The target is a DUF7878 domain-containing protein from Actinomycetes, possibly just one domain of it: MRIDYHGINAADLRGSTIADYLVNIEADFELSDEAGVIYSEFAFPIAELARELARWIAQGEDVATDFSFSSLSFPEPGSVTITRSGSGWTAGSMFADDRTPAPVPWAVLARGIEGFVEDVRKDVAALGIDPSFIGATRD

Its site combines helical surface with neighbouring loops. The starting design was a 65-residue minibinder: SRFDRFRGAPAYIQNKLERFEQFGEEGDISEHTFDKVLERLEELLDEDDLEAIESILEKLERYVQ

Predicted starting complex, target first:
């Protein structure tokens, strides 16, 4: 699983609470696997996704339940999903039900999420915003 | 009130909406953020999705702390 994005911006940001950051830090994003793009979206709440994935992966494999992204401001839940499937985990989207991505081990999933979260933290900092609200995937 | 559209909702939803209103009035979220979230809640009301409304309001409460 890979999450790519570009054009990260805070053009509509007018406050400094966590909710303001989650609603107003956006990018064009793309979810993909080795077979290609699973789902893509413009003006996506990329910092909110990063925070929710960081919190989810930090729970650890034994504790984690299935992930379904639910946003304060974006449409229906499930734009990004991660579901336990046998001995592994399947990343996908409810908006791309014509795809059946292969399950991957937790360690592979975690490396992808950690890379994504770190990239978002760095880009948010480059916007002049304290990235601590996103959290870290490792403590 | 801006929440007259929600007056038919159950009391537990009404109570959460009052807290959401307070977040906007007290500056716990920006007016722009408040308007975006309210617009989403209105869309969910049109779909009669009270569970999604409750979920968004609970999530917001966690994030204004």
């Amino acid at each position: 699983m890979r999450i790519d994005y570009h054009g990260i911006n805070a053009a509509d940001l007018r406050g400094s609470t966590i909710a303001d950051y989650l609603v107003n830090i956006e990018a064009d994003f793309e979810l993909s696997d080795e077979a290609g793009v699973i789902y893509s979206e413009f003006a996506f709440p990329i910092a909110e996704l990063a925070r929710e994935l960081a919190r989810w992966i930090a729970q650890g494999e034994d504790v984690a339940t299935d992930f379904s992204f639910s946003s304060l401001s974006f449409p229906e839940p499930g734009s990004v999903t991660i579901t336990r499937s046998g001995s592994g985990w399947t990343a996908g989207s409810m908006f791309a039900d014509d795809r059946t991505p292969a399950p991957v081990p937790w360690a592979v999933l975690a490396r992808g999420i950690e890379g994504f979260v770190e990239d978002v933290r760095k880009d948010v900092a480059a916007l002049g915003i304290d990235p601590s609200f996103i959290g870290a995937t490792r403590d | 009130s801006r929440f007259d559209r929600f007056r038919g909702a159950p009391a537990y939803i009404q109570n959460k909406l009052e807290r959401f209103e307070q977040f906007g009035e007290e500056g716990d979220i920006s007016e722009h953020t408040f308007d975006k979230v309210l617009e989403r809640l209105e869309e969910l009301l049109d779909e009669d999705d009270l569970e999604a409304i409750e979920s968004i309001l609970e999530k917001l409460e966690r994030y204004v702390q």

All structures and outcomes below were computed, not measured. Each variant was built on the best design so far, called the reference, and compared with it.

The first variant was K16L/I56L/K59V. Binder Lys16, in helix 2, made no lasting contact. In helix 4, Ile56 grazed target Ser71 and Leu72, while Lys59 formed salt bridges with target Glu48 and Glu52, hydrogen-bonded to the Ser70 backbone and lay against Leu72. One would expect this variant to bind about as tightly as the reference, which was kept. Leu56 and Val59 both rested on target Leu72, so added hydrophobic contact may have offset the lost polar bonds.

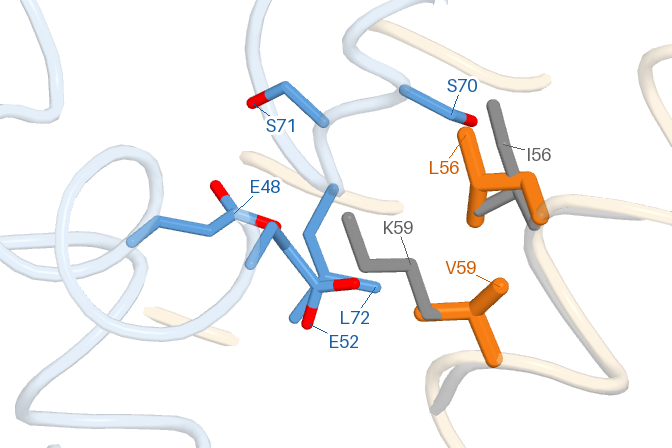
K59V and I56L, with old side chains gray, new ones orange, and target Glu48, Glu52, Ser70, Ser71 and Leu72 blue. Dashes in these pictures mark polar contacts in a single prediction; only those that persist from model to model count as bonds in the text.

The binder was next altered by K16F alone, at that same non-contacting position. Its predicted grip stayed about the same. Phe16 also found no partner on the target, which probably explains the indifference.

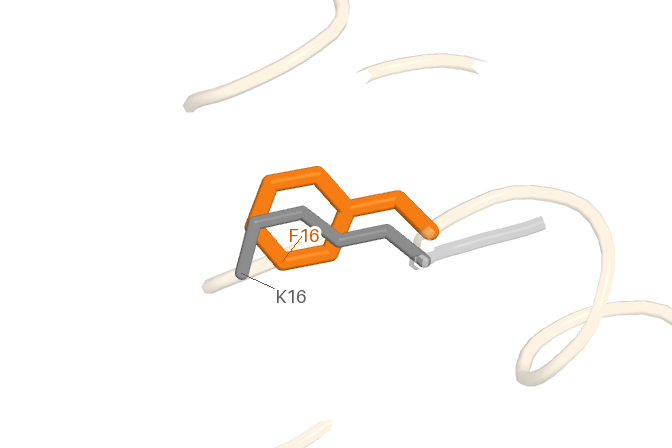
K16F, with no target residue near enough to draw.

K36R/K59E replaced the salt-bridging Lys59 along with Lys36 of helix 3, which leaned on target Val23 and paired with Glu26. In the model, this looked like a wash. Arg36 kept both partners and reached target Ser73, whereas Glu59 lost the salt bridges. Gains elsewhere, including a hydrogen bond from binder Tyr63 to target Arg55, may have compensated.

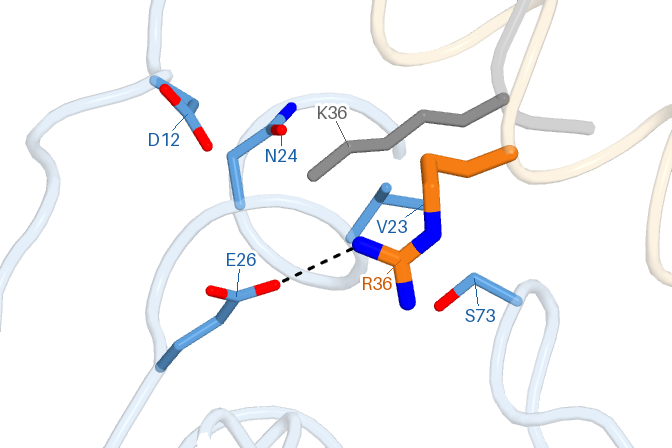
K36R with target Asp12, Val23, Asn24, Glu26 and Ser73.

In V37I/L60M, the outgoing Val37 of helix 3 brushed target Val23 and Leu72, and Leu60 of helix 4 sat against Leu72. Binding would be expected to stay much as it was. Ile37 settled on target Val23 and Met60 moved to Ala19, apparently trading one nonpolar contact for another.

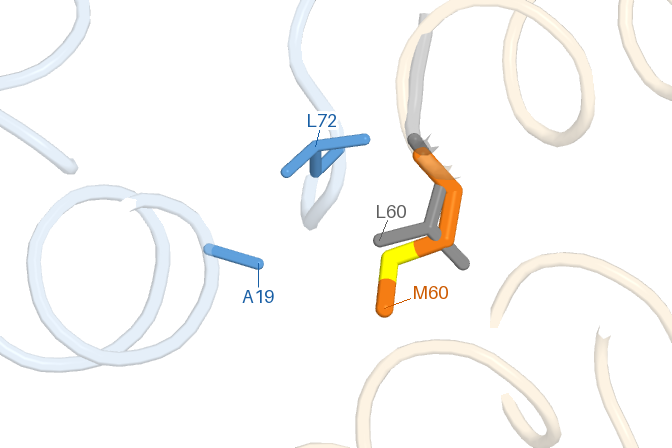
L60M with target Ala19 and Leu72.

V37M/R40Y changed the same valine together with Arg40, which touched target Pro75 from further along helix 3. The modelled grip was essentially unchanged. Met37 met target Val23 and Leu72, while Tyr40 covered the loop from Leu72 to Pro75 and hydrogen-bonded to the Phe74 backbone. The contacts do not explain why this brought no gain.

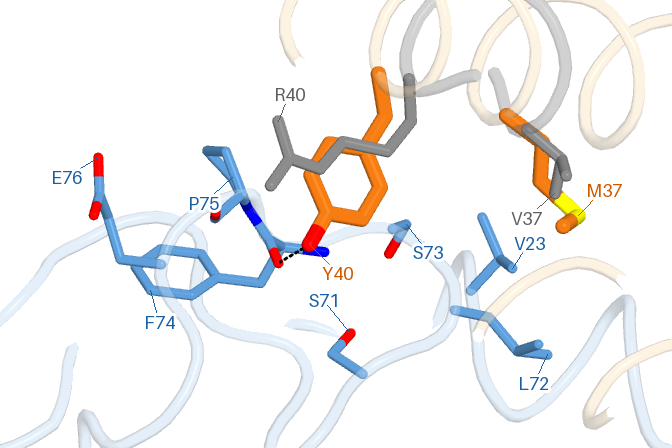
R40Y and V37M with target Val23 and the Ser71 to Glu76 loop.

T33Y replaced a helix 3 threonine that hydrogen-bonded to target Asp20 and Asn24 and nestled against Asp20 and Val23. The prediction looked like a step backward. The variant could not be placed reliably on the target, perhaps because a tyrosine ring was too large for a spot that suited threonine's short reach.

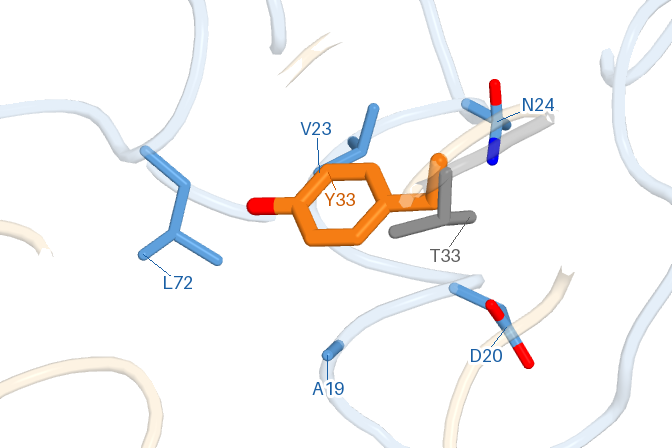
T33Y laid onto the reference's pose, with target Ala19, Asp20, Val23, Asn24 and Leu72.

K36R/K59I/L60F changed both salt-bridging lysines and Leu60, a neighbour of target Leu72. One would expect it to bind more weakly than the reference, still the starting design. No dependable arrangement of the complex emerged. Since Arg36 and other replacements of Lys59 had been tolerated, the rigid bulk of Phe60 is a plausible cause, though it was never tested alone.

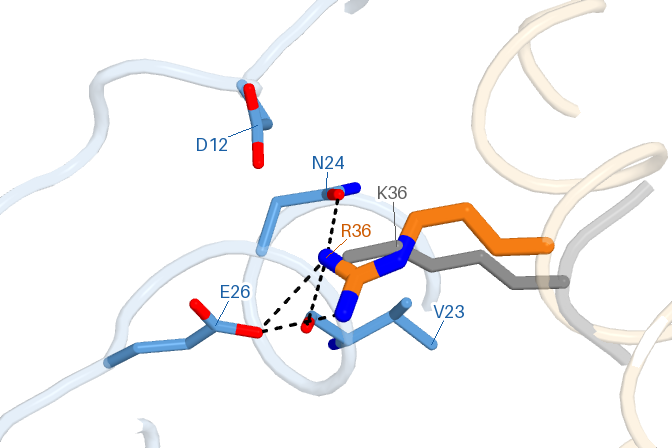
K36R with target Asp12, Val23, Asn24 and Glu26.

The binder was then altered by A52N, at a helix 4 alanine with no persistent target contact. Its predicted grip tightened, and this variant became the reference. Asn52 only skimmed target Pro77, too faint a contact to explain the gain.

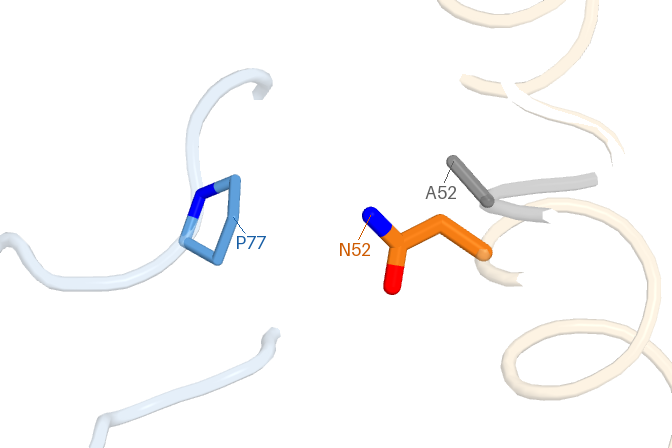
A52N with target Pro77.

Next came R40Q/S55R. In the new reference, Arg40 lay along target Ser73, Phe74 and Pro75 and hydrogen-bonded to the backbone of Ser71, Phe74 and Pro75; Ser55, in helix 4, had no regular partner. The computed result was a large improvement, and both changes were carried forward. Arg55 took over those backbone bonds, bonded to target Ser70 and rested on Pro77, while Gln40 stayed against Ser73 and Phe74. Arginine can donate hydrogen bonds to several backbone carbonyls at once, and position 55 may have offered a better approach to this loop, although neither change was isolated.

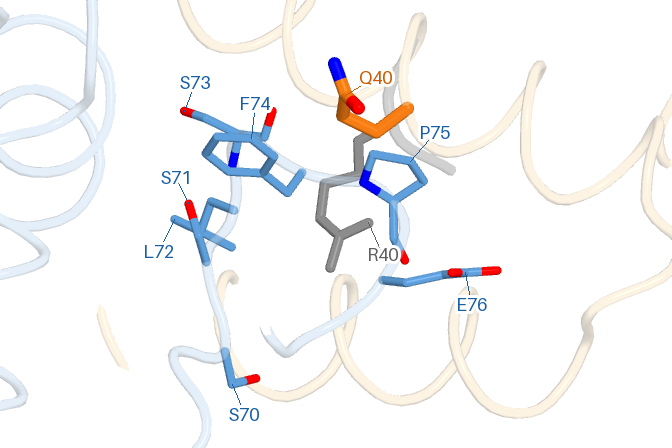
R40Q with the target loop from Ser70 to Glu76.

D28K/N52W/Q65K involved the binder's loop residue Asp28, whose backbone bonded to target Thr17; Asn52, which grazed target Pro75, Glu76 and Pro77; and the terminal Gln65, which brushed target Thr17 and Ile18. One would expect this variant to bind far more weakly. Lys28 kept its backbone bond and Lys65 had no stable contact. Trp52 pressed on target Ser70 and Pro77, while binder Arg55 lost its bonds to Ser70, Ser71 and Phe74, suggesting that the large ring crowded the arginine.

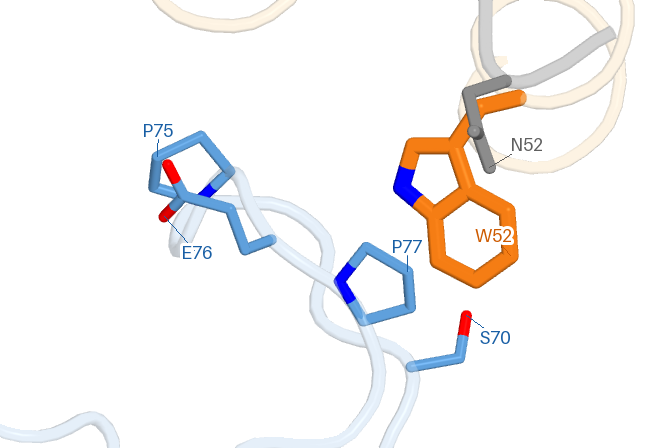
N52W with target Ser70, Pro75, Glu76 and Pro77.

N52K/R55E/L60M altered the lightly touching Asn52, the loop-binding Arg55 and Leu60 beside target Leu72. The modelled grip loosened greatly. Lys52 bonded to target Ser70 and Met60 touched Ala19 and Leu72, but Glu55 scarcely reached Ser70. A carboxylate cannot donate hydrogen bonds to carbonyls, so losing the arginine was probably the main cost.

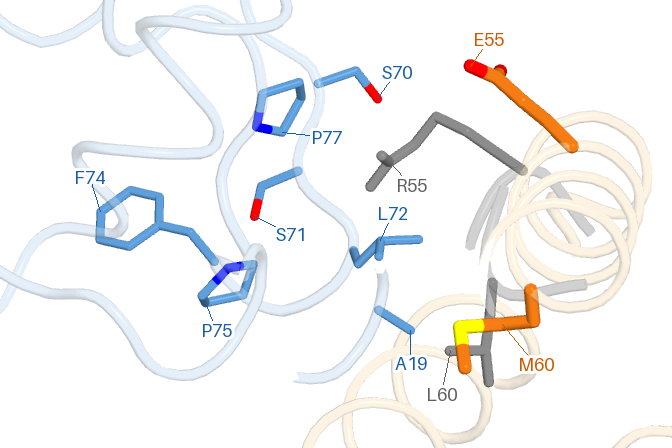
R55E and L60M with target Ala19, Ser70, Ser71, Leu72, Phe74, Pro75 and Pro77.

Q40S/K59Q shortened the side chain lying on target Ser73 and Phe74 and removed the charge paired with Glu48 and Glu52. In the prediction, this looked like a long step backward. Ser40 bonded to the target's Ser73 backbone and Gln59 to Ser70, but the salt bridges were gone. Binder Tyr63 also exchanged its contact with target Ile18 and bonds to Ala19 and Arg51 for contacts with Glu52 and Leu72. Earlier variants had lost Lys59 without net harm, so this rearrangement or the smaller residue 40 may have contributed.

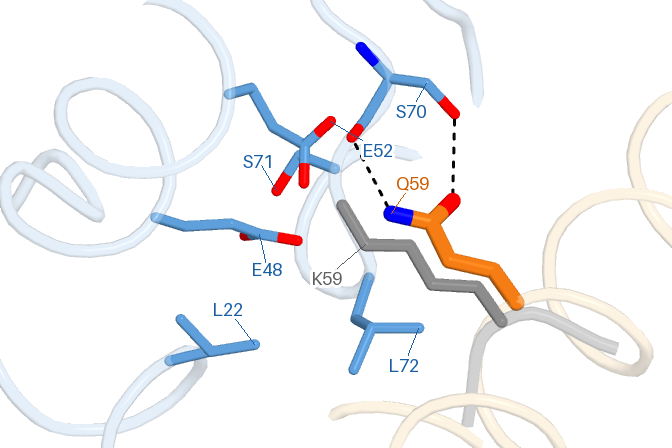
K59Q with target Leu22, Glu48, Glu52, Ser70, Ser71 and Leu72.

N15E changed a helix 2 asparagine that had no sustained contact with the target. One would expect about the same affinity as the reference. Glu15 likewise stayed out of the interface, presumably too distant for its charge to matter.

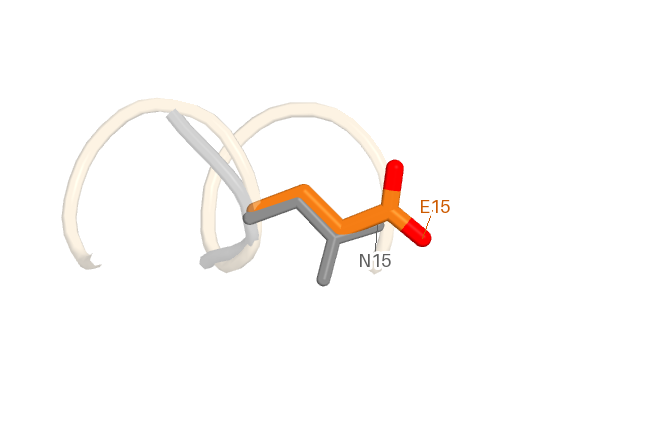
N15E, with no target residue within drawing range.

The binder was next altered by I29L/L44I. Ile29, in a loop, skimmed target Thr17, Ala19 and Asp20, and Leu44 of helix 3 lay on Pro75. The predicted grip loosened. Both new side chains kept the old contacts, leaving the cause unclear. Binder Asp28 lost its backbone bond to target Thr17, though other contacts formed.

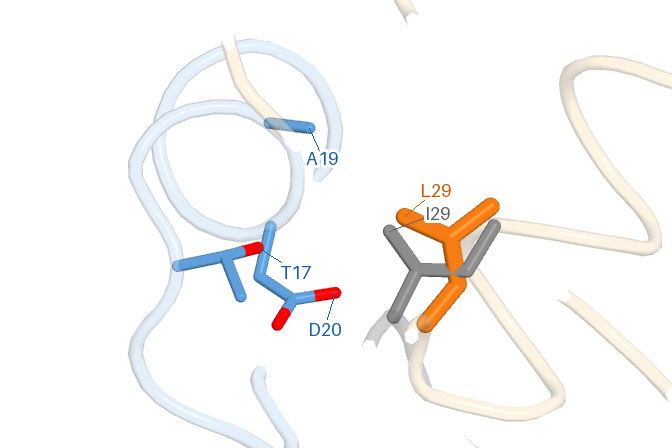
I29L with target Thr17, Ala19 and Asp20.

A9V/L44A/I56L changed a loop alanine outside the interface, the leucine on target Pro75, and Ile56, which only grazed target Ser71, Leu72, Phe74 and Pro75. In the model it looked like an improvement, and it became the reference. Val9 remained unengaged, Ala44 hardly reached target Pro75, and Leu56 settled against Leu72. Binder Gln40 and Asn52 closed onto target Pro75, while the Asp28 bond was again lost, evidently a dispensable one. A closer fit around the loop may explain the gain, but no single change can be credited, and I56L had earlier appeared in a neutral variant.

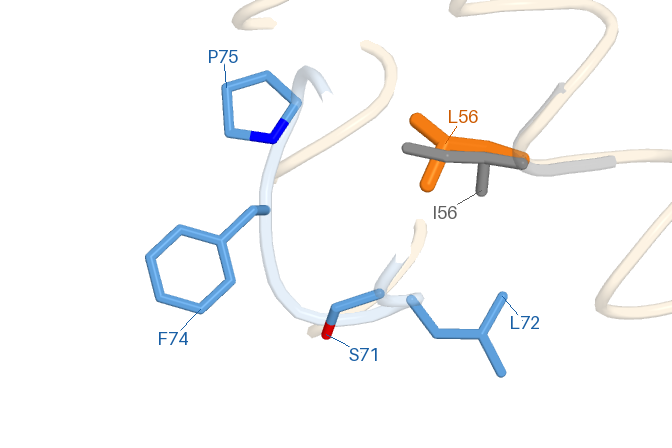
I56L with target Ser71, Leu72, Phe74 and Pro75.

L60I exchanged Leu60, still against target Leu72, for its isomer. One would expect it to bind about as tightly, and the reference was retained. Ile60 kept the same contact, suggesting that either branching pattern fitted.

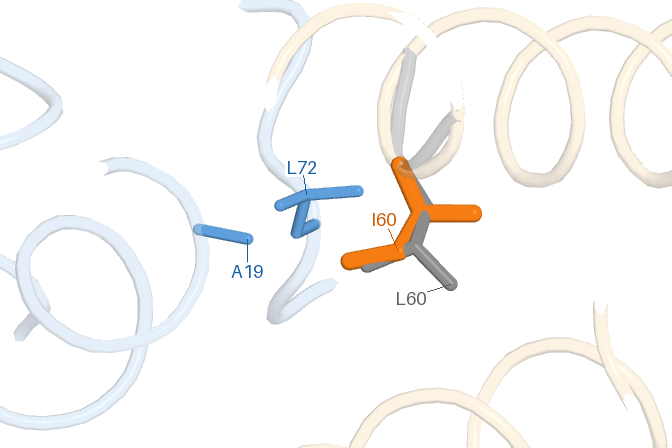
L60I with target Ala19 and Leu72.

The best design, predicted to bind far better than the start, carried A9V/R40Q/L44A/A52N/S55R/I56L: SRFDRFRGVPAYIQNKLERFEQFGEEGDISEHTFDKVLEQLEEALDEDDLENIERLLEKLERYVQ

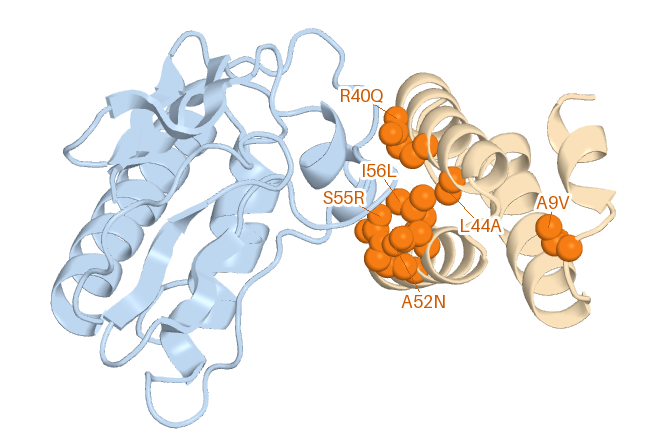
The final complex, with the target pale blue, the binder pale orange and side chains that differ from the start as orange spheres.

The predictions favor a binder that holds the target's Ser70 to Pro77 loop with an arginine at position 55 bonding to its backbone, medium-sized polar residues such as Gln40 and Asn52 alongside, and aliphatic side chains at 56 and 60 against target Leu72. Elsewhere, they favor small hydroxyl residues at binder positions 30 and 33 for target Asp20, positive charges at 36 for Glu26 and at 59 for Glu48 and Glu52, and a tyrosine at 63 against target Ile18, Ala19, Leu22 and Arg51. Binder Ser30 and Tyr63 were never varied, so their roles rest on modelled contacts alone.

The predictions argue against tyrosine at 33 and, from combined changes only, against bulky rings at 52 or 60, an acid at 55, Ser40 paired with Gln59, and Leu29 paired with Ile44. The changes tried in helix 2 offered no predicted benefit.